# A nanobody against a Dioscorea Bet v I/major latex protein

The target, a Bet v I/major latex protein domain from Dioscorea: MVVGGFSEELKSSVSPARLWKAAVSHVHIMLPKISPQFVASMEIVQGDGGVGTIKVITFTHAIKELSVLKIHVDEVDEEKFHYKYSVVEGGNPNYESSSYKYKFEPSEDGGCLCKVSGEYKTIGDYEPTEQEKVLGKEGFLNTFMAIDAYLQANPNECA

The starting nanobody: EVQLVESGGGVVQPGGSLRLSCAASGSGLRPRLGAWYRQAPGKQRELVALILNTTGPRSADSVKGRFTISRVNAKDTVYLQMNSLRPEDTALYYCYMFIRGESIVDGYWGQGTLVTVSS

Structure prediction before any mutation:
């Protein structure tokens, strides 16, 4: 079993509350609007946004190897803006598990210091390729960066 | 600190072309996402095109086949090639980049460059 992951810090001028709304509580509405080139739809198929909620992302043909991603909400703390989800369908088939975390902290200028991380555990002694590691990490980060750019461009959204 | 400088805007007739450029000030920068947005008077700012390290360029449906985003090897400069321009493309065009510095990745906007398409 091989364990790996990443941690990144991203700075944003968008407040923690706005980022939380767009990336967590309303992500199923926002993501198809923000990234229509990559995301065809997103739906909550079980639950109300709390722990145990299941969300399904359907991708466009621009994402060649992945048509659907199903996630399970593991942790939600709306007061501290902590969020964790696990991939339950559509992830790398060589992974036993993979999960992603957000932590949004206020910064001095009214913006946000966004602490984001991901982790995976492989099936057996499978060693992920550099391409597999980059794809998972960059896919997650690119989604967050797109949300941030959209919120800055549209200050009335998720206000 | 990091500043984005757009150039290449101007007045052009319908059917014409323009090439916008956006240069990030500084050295040792590692851009991760580049994008062009536009805002016409009375409208919201909308995504026109983006380029990612991993999946390459994508253009919005409204400009697909006419506008192409690209990046130079140094990764400090992002371009928007705009062909077959139409009056509805008239807008202020903004560059956006997410850039990795020493330890933190941060997003930056340019001040905008005006494109006017009129006969």
């Amino acid at each position: 079993m091989v364990v790996g992951g990443f941690s990144e810090e991203l700075k944003s001028s968008v407040s923690p509350a706005r980022l939380w709304k767009a990336a967590v509580s309303h992500v199923h509405i926002m993501l198809p609007k923000i990234s229509p080139q990559f995301v065809a739809s997103m739906e909550i198929v079980q639950g109300d946004g709390g722990v145990g909620t299941i969300k399904v992302i359907t991708f466009t043909h621009a994402i060649k190897e992945l048509s659907v991603l199903k996630i399970h909400v593991d942790e939600v703390d709306e007061e501290k803006f902590h969020y964790k989800y696990s991939v339950v369908e559509g992830g790398n088939p060589n992974y036993e598990s993979s999960s992603y975390k957000y932590k949004f902290e206020p910064s001095e200028d009214g913006g946000c210091l966004c602490k984001v991380s991901g982790e995976y555990k492989t099936i057996g002694d499978y060693e992920p390729t550099e391409q597999e590691k980059v794809l998972g990490k960059e896919g997650f980060l690119n989604t967050f960066m797109a949300i941030d750019a959209y919120l800055q461009a549209n200050p009335n959204e998720c206000a | 600190e990091v500043q984005l400088v757009e150039s290449g805007g101007g007045v052009v007739q319908p059917g014409g072309s323009l090439r916008l450029s956006c240069a990030a000030s500084g050295s040792g920068l590692r851009p991760r996402l580049g994008a062009w947005y536009r805002q016409a008077p009375g409208k919201q700012r909308e995504l026109v095109a983006l380029i990612l390290n991993t999946t390459g360029p994508r253009s919005a449906d409204s400009v697909k086949g006419r506008f192409t985003i690209s990046r130079v090897n140094a990764k400090d400069t992002v371009y928007l090639q705009m062909n077959s321009l139409r009056p509805e493309d008239t807008a202020l065009y903004y560059c956006y980049m997410f850039i990795r510095g020493e330890s933190i990745v941060d997003g930056y906007w340019g001040q905008g460059t005006l494109v006017t398409v009129s006969s």

The target site combines a strand (Glu8 to Ser12), a helical face (Glu138 to Ala153) and a nearby patch around Gln37 and Phe38. Residues are numbered sequentially along each chain, not by an antibody scheme. All structures and binding effects here are computed estimates, untested by experiment.

Every mutation is in the nanobody, and each candidate is made from, and compared with, the best design so far.

## The Gln37 patch, the helix and the strand

Q: The starting design has no reliable modeled pose, so Arg58 in CDR2 and Gly107 in CDR3 have no known partners. What does R58I+G107P do?

A: It is predicted to boost binding greatly, and both mutations are kept. A defined pose appears, with Ile58 against target Gln37 and Pro107 against target Lys11. Proline may stiffen CDR3 while isoleucine offers a nonpolar surface, but their contributions cannot be separated.

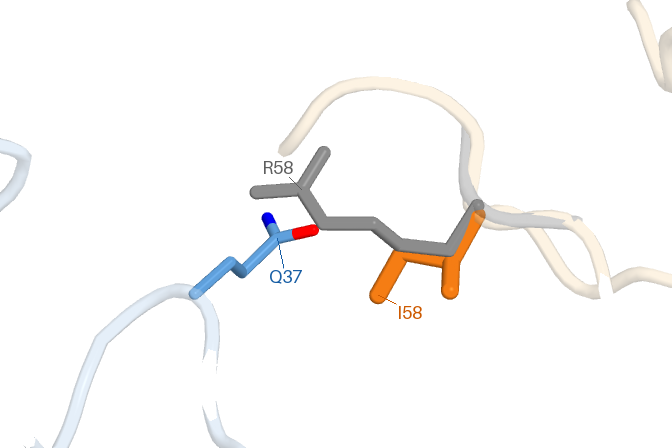
R58I near target Gln37 in superimposed binders, with the old side chain gray, the new one orange and target residues blue. Each close-up shows one of several predicted models, with close polar atoms joined by dashes; the text counts only contacts that most of the models share.

Q: Leu33 in CDR1 rests on target Met145. How does L33F fare?

A: It underperforms badly in silico, leaving no dependable pose. A rigid aromatic ring may be too bulky this close to the helix.

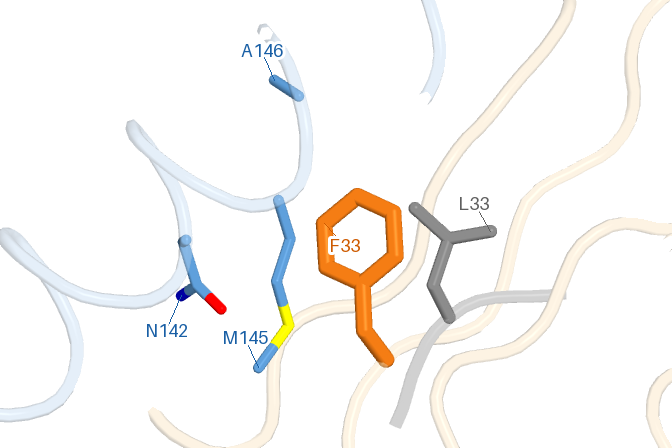
L33F beside target Asn142, Met145 and Ala146.

Q: Val105 in CDR3 forms backbone hydrogen bonds with target Glu9 and Lys11 and packs against Leu10. What about V105T?

A: Predicted affinity is far lower, and the pose becomes uncertain. Threonine has nearly the same shape, so the likely cost is placing a hydroxyl against nonpolar Leu10.

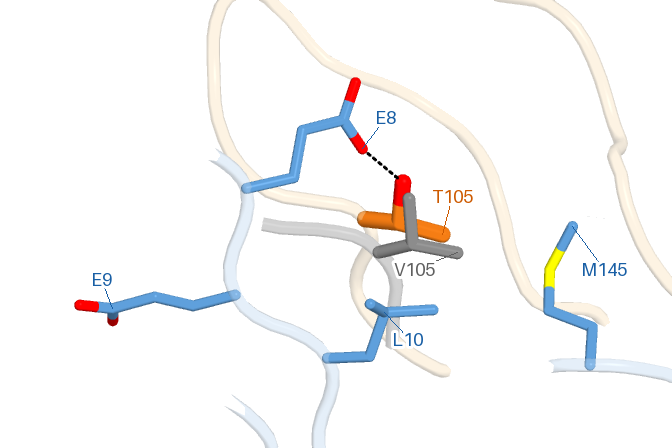
V105T with target Glu8, Glu9, Leu10 and Met145.

## Polar and nonpolar contacts across the site

Q: Leu52 in CDR2 grazes target Asn142 and Met145, while Asp106 in CDR3 grazes Lys11. What follows from L52R+D106L?

A: The calculation strongly disfavors the pair and finds no convincing pose. One mutation adds a charge near the helix and the other removes one near the strand; this candidate alone cannot say which matters.

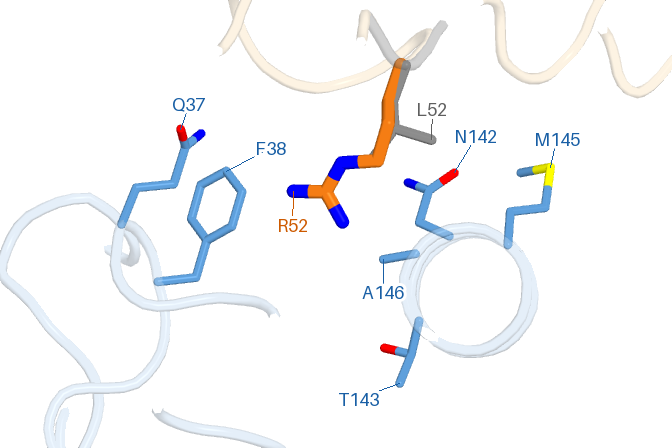
L52R overlaid on the earlier pose, near target Phe38, Asn142 and Met145.

Q: In CDR3, Tyr96 hydrogen-bonds to target Asp148 and Gln152, and Arg100 forms a salt bridge with Glu8. How does Y96P+R100D compare?

A: It is predicted to diminish binding sharply, with no settled pose. Proline cannot supply tyrosine's hydrogen bonds, and aspartate would repel Glu8. Either could be responsible.

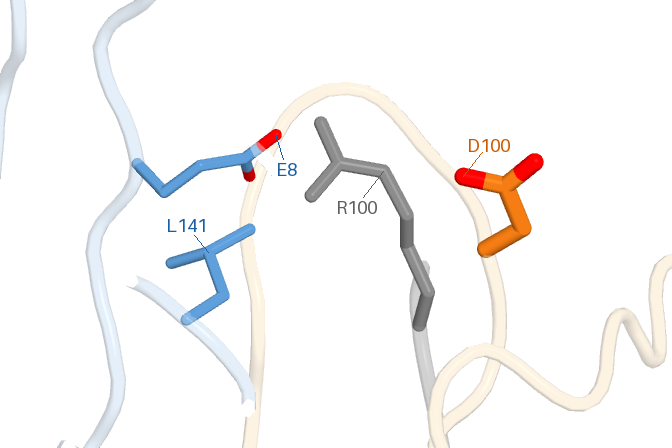
R100D with target Glu8 and Leu141.

Q: Thr54 in CDR2 hydrogen-bonds to target Asn142, and Tyr96 to Asp148 and Gln152. What happens with T54L+Y96R?

A: This candidate is heavily disfavored by the calculation and cannot be placed reliably. Leucine lacks threonine's hydroxyl, and arginine, though opposite in charge to Asp148, may not reproduce tyrosine's geometry.

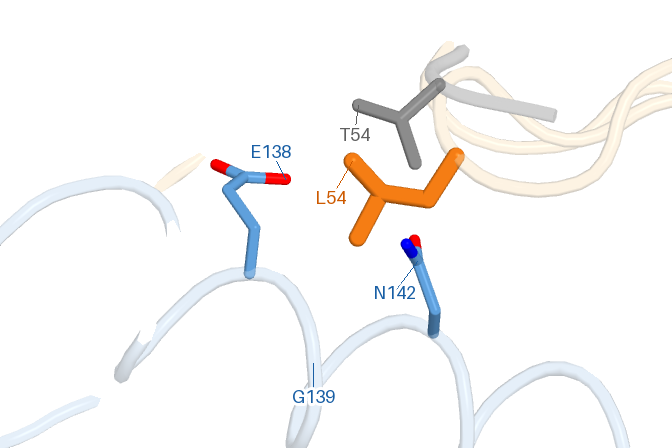
T54L overlaid on the earlier pose, beside target Glu138, Gly139 and Asn142.

Q: Leu52 makes only light contact with target Asn142 and Met145. What does L52R do alone?

A: Predicted affinity is again much lower, with no trustworthy pose. This mutation is therefore enough to account for the L52R+D106L result. A long, charged side chain probably fits poorly beside Met145, so even a lightly touching position can be restrictive.

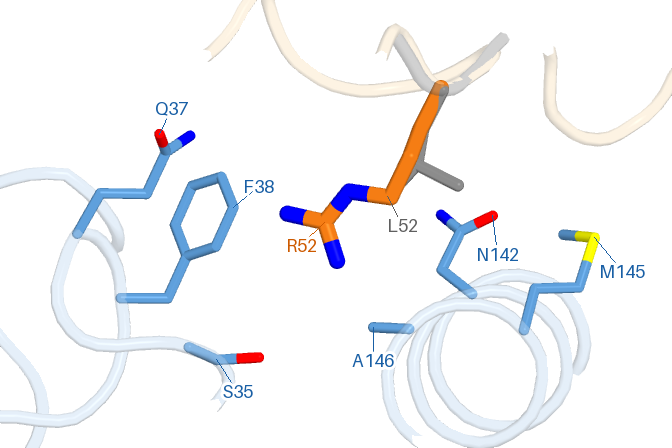
L52R overlaid on the earlier pose, among target Gln37, Phe38, Asn142 and Met145.

## Packing on the helix and strand

Q: Leu33 touches target Met145, and Ile104 in CDR3 lies against Glu9, Leu10 and Leu113. How does L33I+I104N fare?

A: It underperforms by a wide margin in silico, and the pose is no longer well defined. Isoleucine branches nearer the backbone than leucine, while asparagine brings a polar amide to two target leucines. Either might disturb packing.

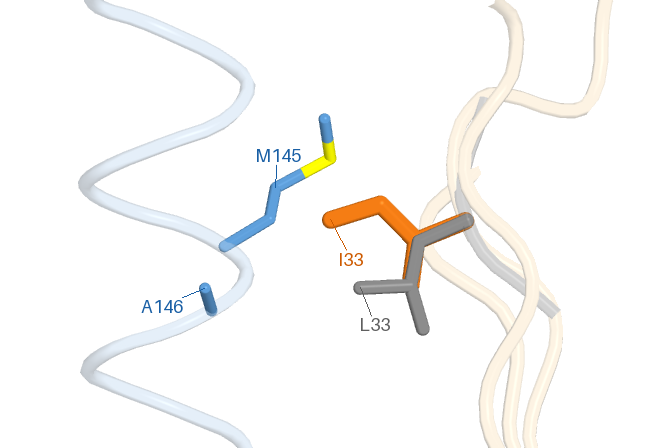
L33I overlaid on the earlier pose, near target Met145 and Ala146.

Q: Starting again from Leu33 against target Met145, what does L33M do?

A: Predicted affinity is higher, and the mutation is carried forward. Met33 keeps the same partner, so the contacts alone do not explain the gain. Its flexible, unbranched chain may settle against the helix more easily than leucine or phenylalanine.

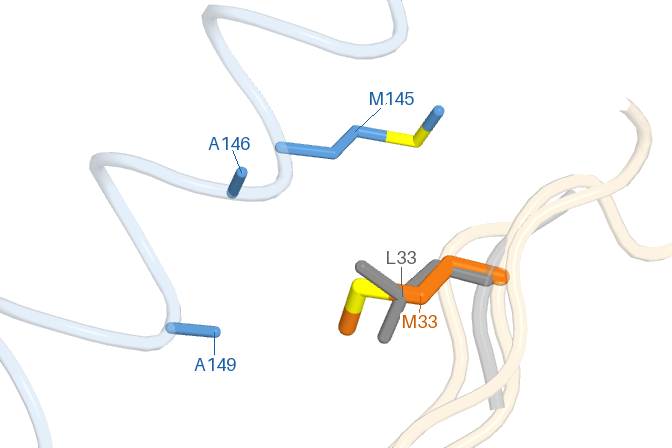
L33M with target Met145, Ala146 and Ala149.

Q: Arg32 in CDR1 forms a salt bridge with target Glu138 and packs on Met145, and Leu52 now sits against Asn142 and Met145. What about R32H+L52P?

A: The pair is predicted to diminish binding markedly. His32 still meets Met145 but makes only a hydrogen bond to Glu138. Pro52 loses Met145 and just brushes Asn142. Weaker charge pairing and thinner packing may both contribute.

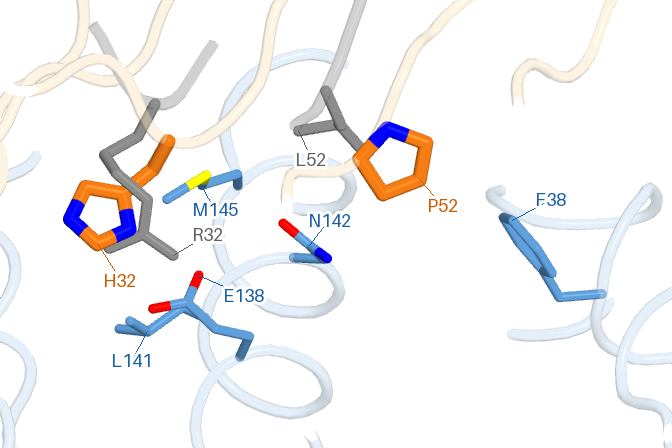
R32H+L52P with target Phe38, Glu138, Asn142 and Met145.

Q: With the same residues facing target Glu138, Asn142 and Met145, how does R32K+L52V compare?

A: It too is strongly disfavored by the calculation. Lys32 preserves both of arginine's contacts, while Val52 keeps Asn142 but no longer reaches Met145. That casts suspicion on the shorter valine, though neither mutation is tested alone.

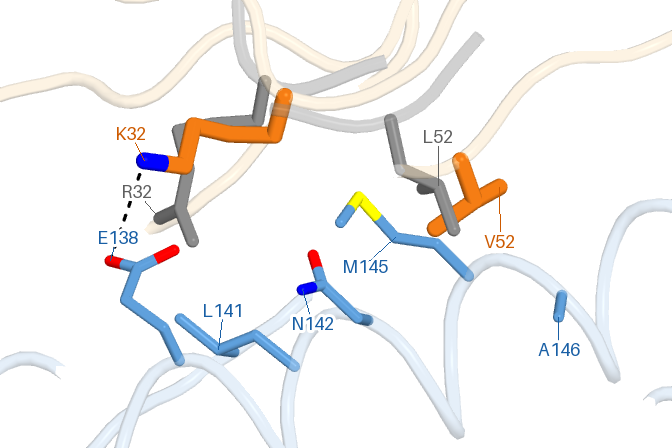
R32K+L52V with target Glu138, Asn142 and Met145.

## The CDR loops along the interface

Q: Pro107 lies against target Lys11. What is the effect of P107L?

A: Predicted affinity is far lower, and no clear pose remains. Since leucine is also nonpolar, proline's compact shape or its restraint on the backbone probably matters.

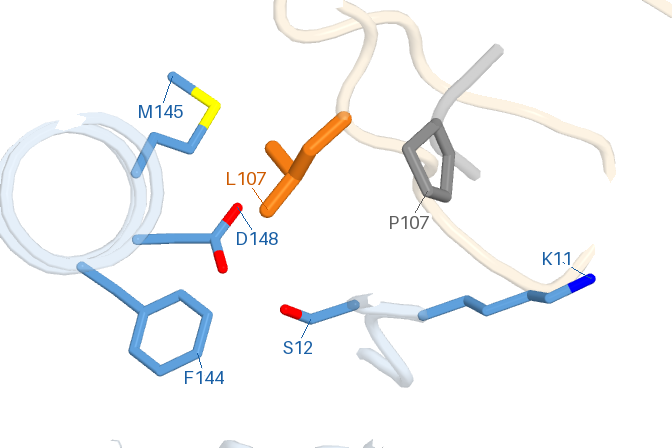
P107L near target Lys11, Ser12, Phe144 and Asp148.

Q: Pro57 in CDR2 has no consistent contact with the target. What does P57I do?

A: Predicted binding is essentially unchanged, and the candidate is set aside. Ile57 skims target Gln37 and the binder's Met33 gains contact with Ala149, apparently to little effect.

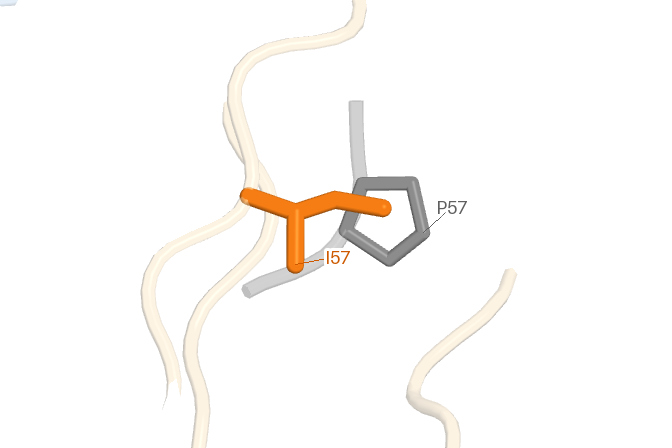
P57I, with no target residue close enough to be drawn.

Q: Thr54 hydrogen-bonds to target Asn142, and Phe98 in CDR3 packs against Leu10, Met145 and Asp148. How does T54S+F98R fare?

A: It underperforms severely in silico, without a credible pose. Serine keeps a hydroxyl, so the likelier cause is a charge replacing the ring between strand and helix, though T54S cannot be cleared.

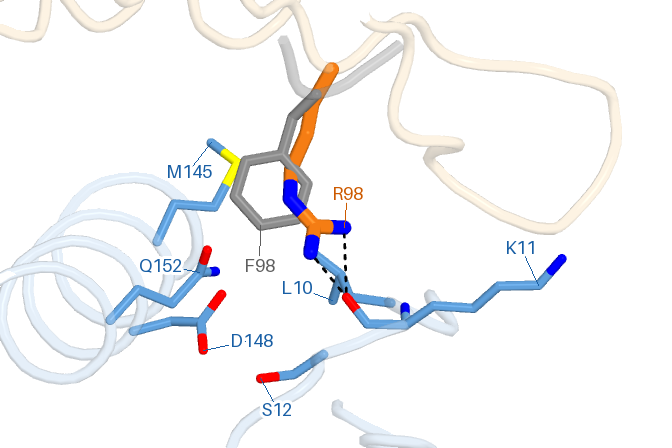
F98R among target Leu10, Met145, Asp148 and Gln152.

Q: Pro57 has no regular partner, and Asp106 only brushes target Lys11. What comes of P57I+D106S?

A: This candidate outperforms the best design so far in silico, and both mutations are kept. Ile57 and Ser106 only graze target Gln37 and Lys11, respectively. The binder's Tyr96 gains packing on Gln152, while its Thr55 loses Phe38 and its Phe98 loses Leu10. Since P57I alone is neutral, the gain points to D106S or the combination, for reasons the contacts leave unclear.

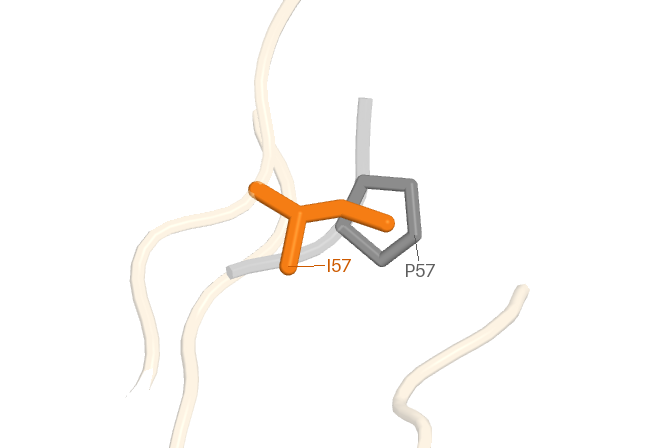
P57I in the P57I+D106S candidate, with no target residue near enough to show.

Q: Arg32 pairs with target Glu138 and touches Met145, while Gly56 in CDR2 skims Phe38. What does R32K+G56Y do?

A: Predicted affinity stays about level, and neither mutation is kept. Lys32 retains both contacts, and Tyr56 hydrogen-bonds to target Ser35 and packs on Phe38. The binder's Met33, Phe98 and Val105 also pick up Ala149, Leu10 and Leu141, respectively. More contacts need not mean stronger predicted binding, although the two mutations could be offsetting each other.

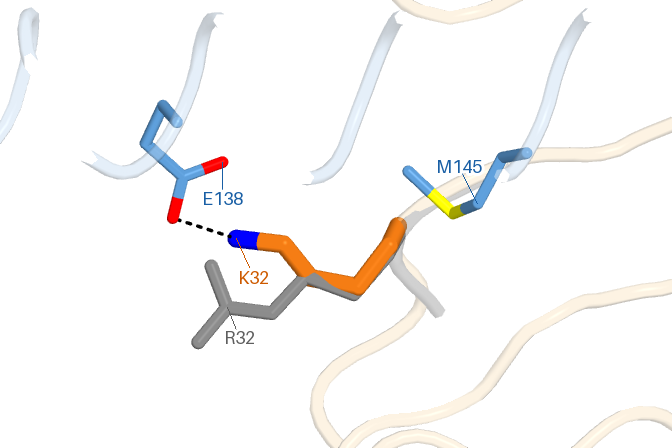
R32K with target Glu138 and Met145.

## The whole interface

The best design overall carries L33M+P57I+R58I+D106S+G107P. It has a confidently modeled interface and far higher predicted affinity than the start.

Its sequence: EVQLVESGGGVVQPGGSLRLSCAASGSGLRPRMGAWYRQAPGKQRELVALILNTTGIISADSVKGRFTISRVNAKDTVYLQMNSLRPEDTALYYCYMFIRGESIVSPYWGQGTLVTVSS

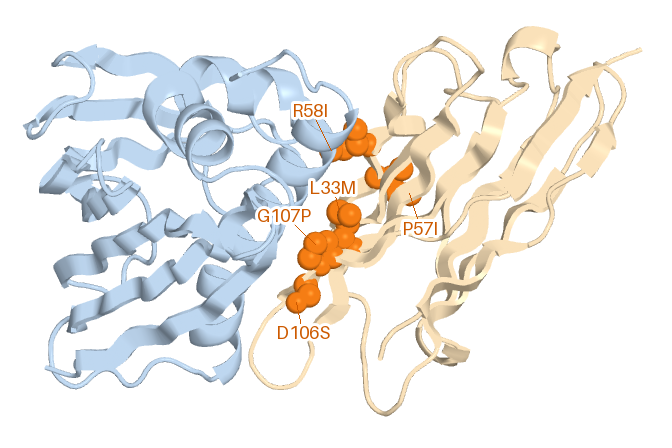
The final complex, with the target pale blue, the binder pale orange and the side chains that differ from the start as orange spheres.

On the target helix, the predictions favor nonpolar packing around Met145 from the binder's flexible Met33, its Leu52 and its aromatic Phe98. Polar contacts flank this patch: a positive side chain at binder position 32 meets Glu138, and Tyr96 hydrogen-bonds to Asp148 and Gln152. The framework residues Tyr37, Arg45 and Trp109, never varied here, also engage the helix end around Gln152.

Along the target strand, the predictions favor backbone pairing through Val105, nonpolar side chains at binder positions 104 and 105 against Leu10, Arg100 opposite Glu8, and Pro107 against Lys11. Serine is favored over aspartate at 106, at least alongside Ile57.

The calculation disfavors phenylalanine at 33, arginine at 52, threonine at 105 and leucine at 107, each tested alone. Shortening residue 52, replacing Tyr96 or Phe98, reversing the charge at 100 and making 104 polar also look unfavorable, though that evidence comes only from paired mutations.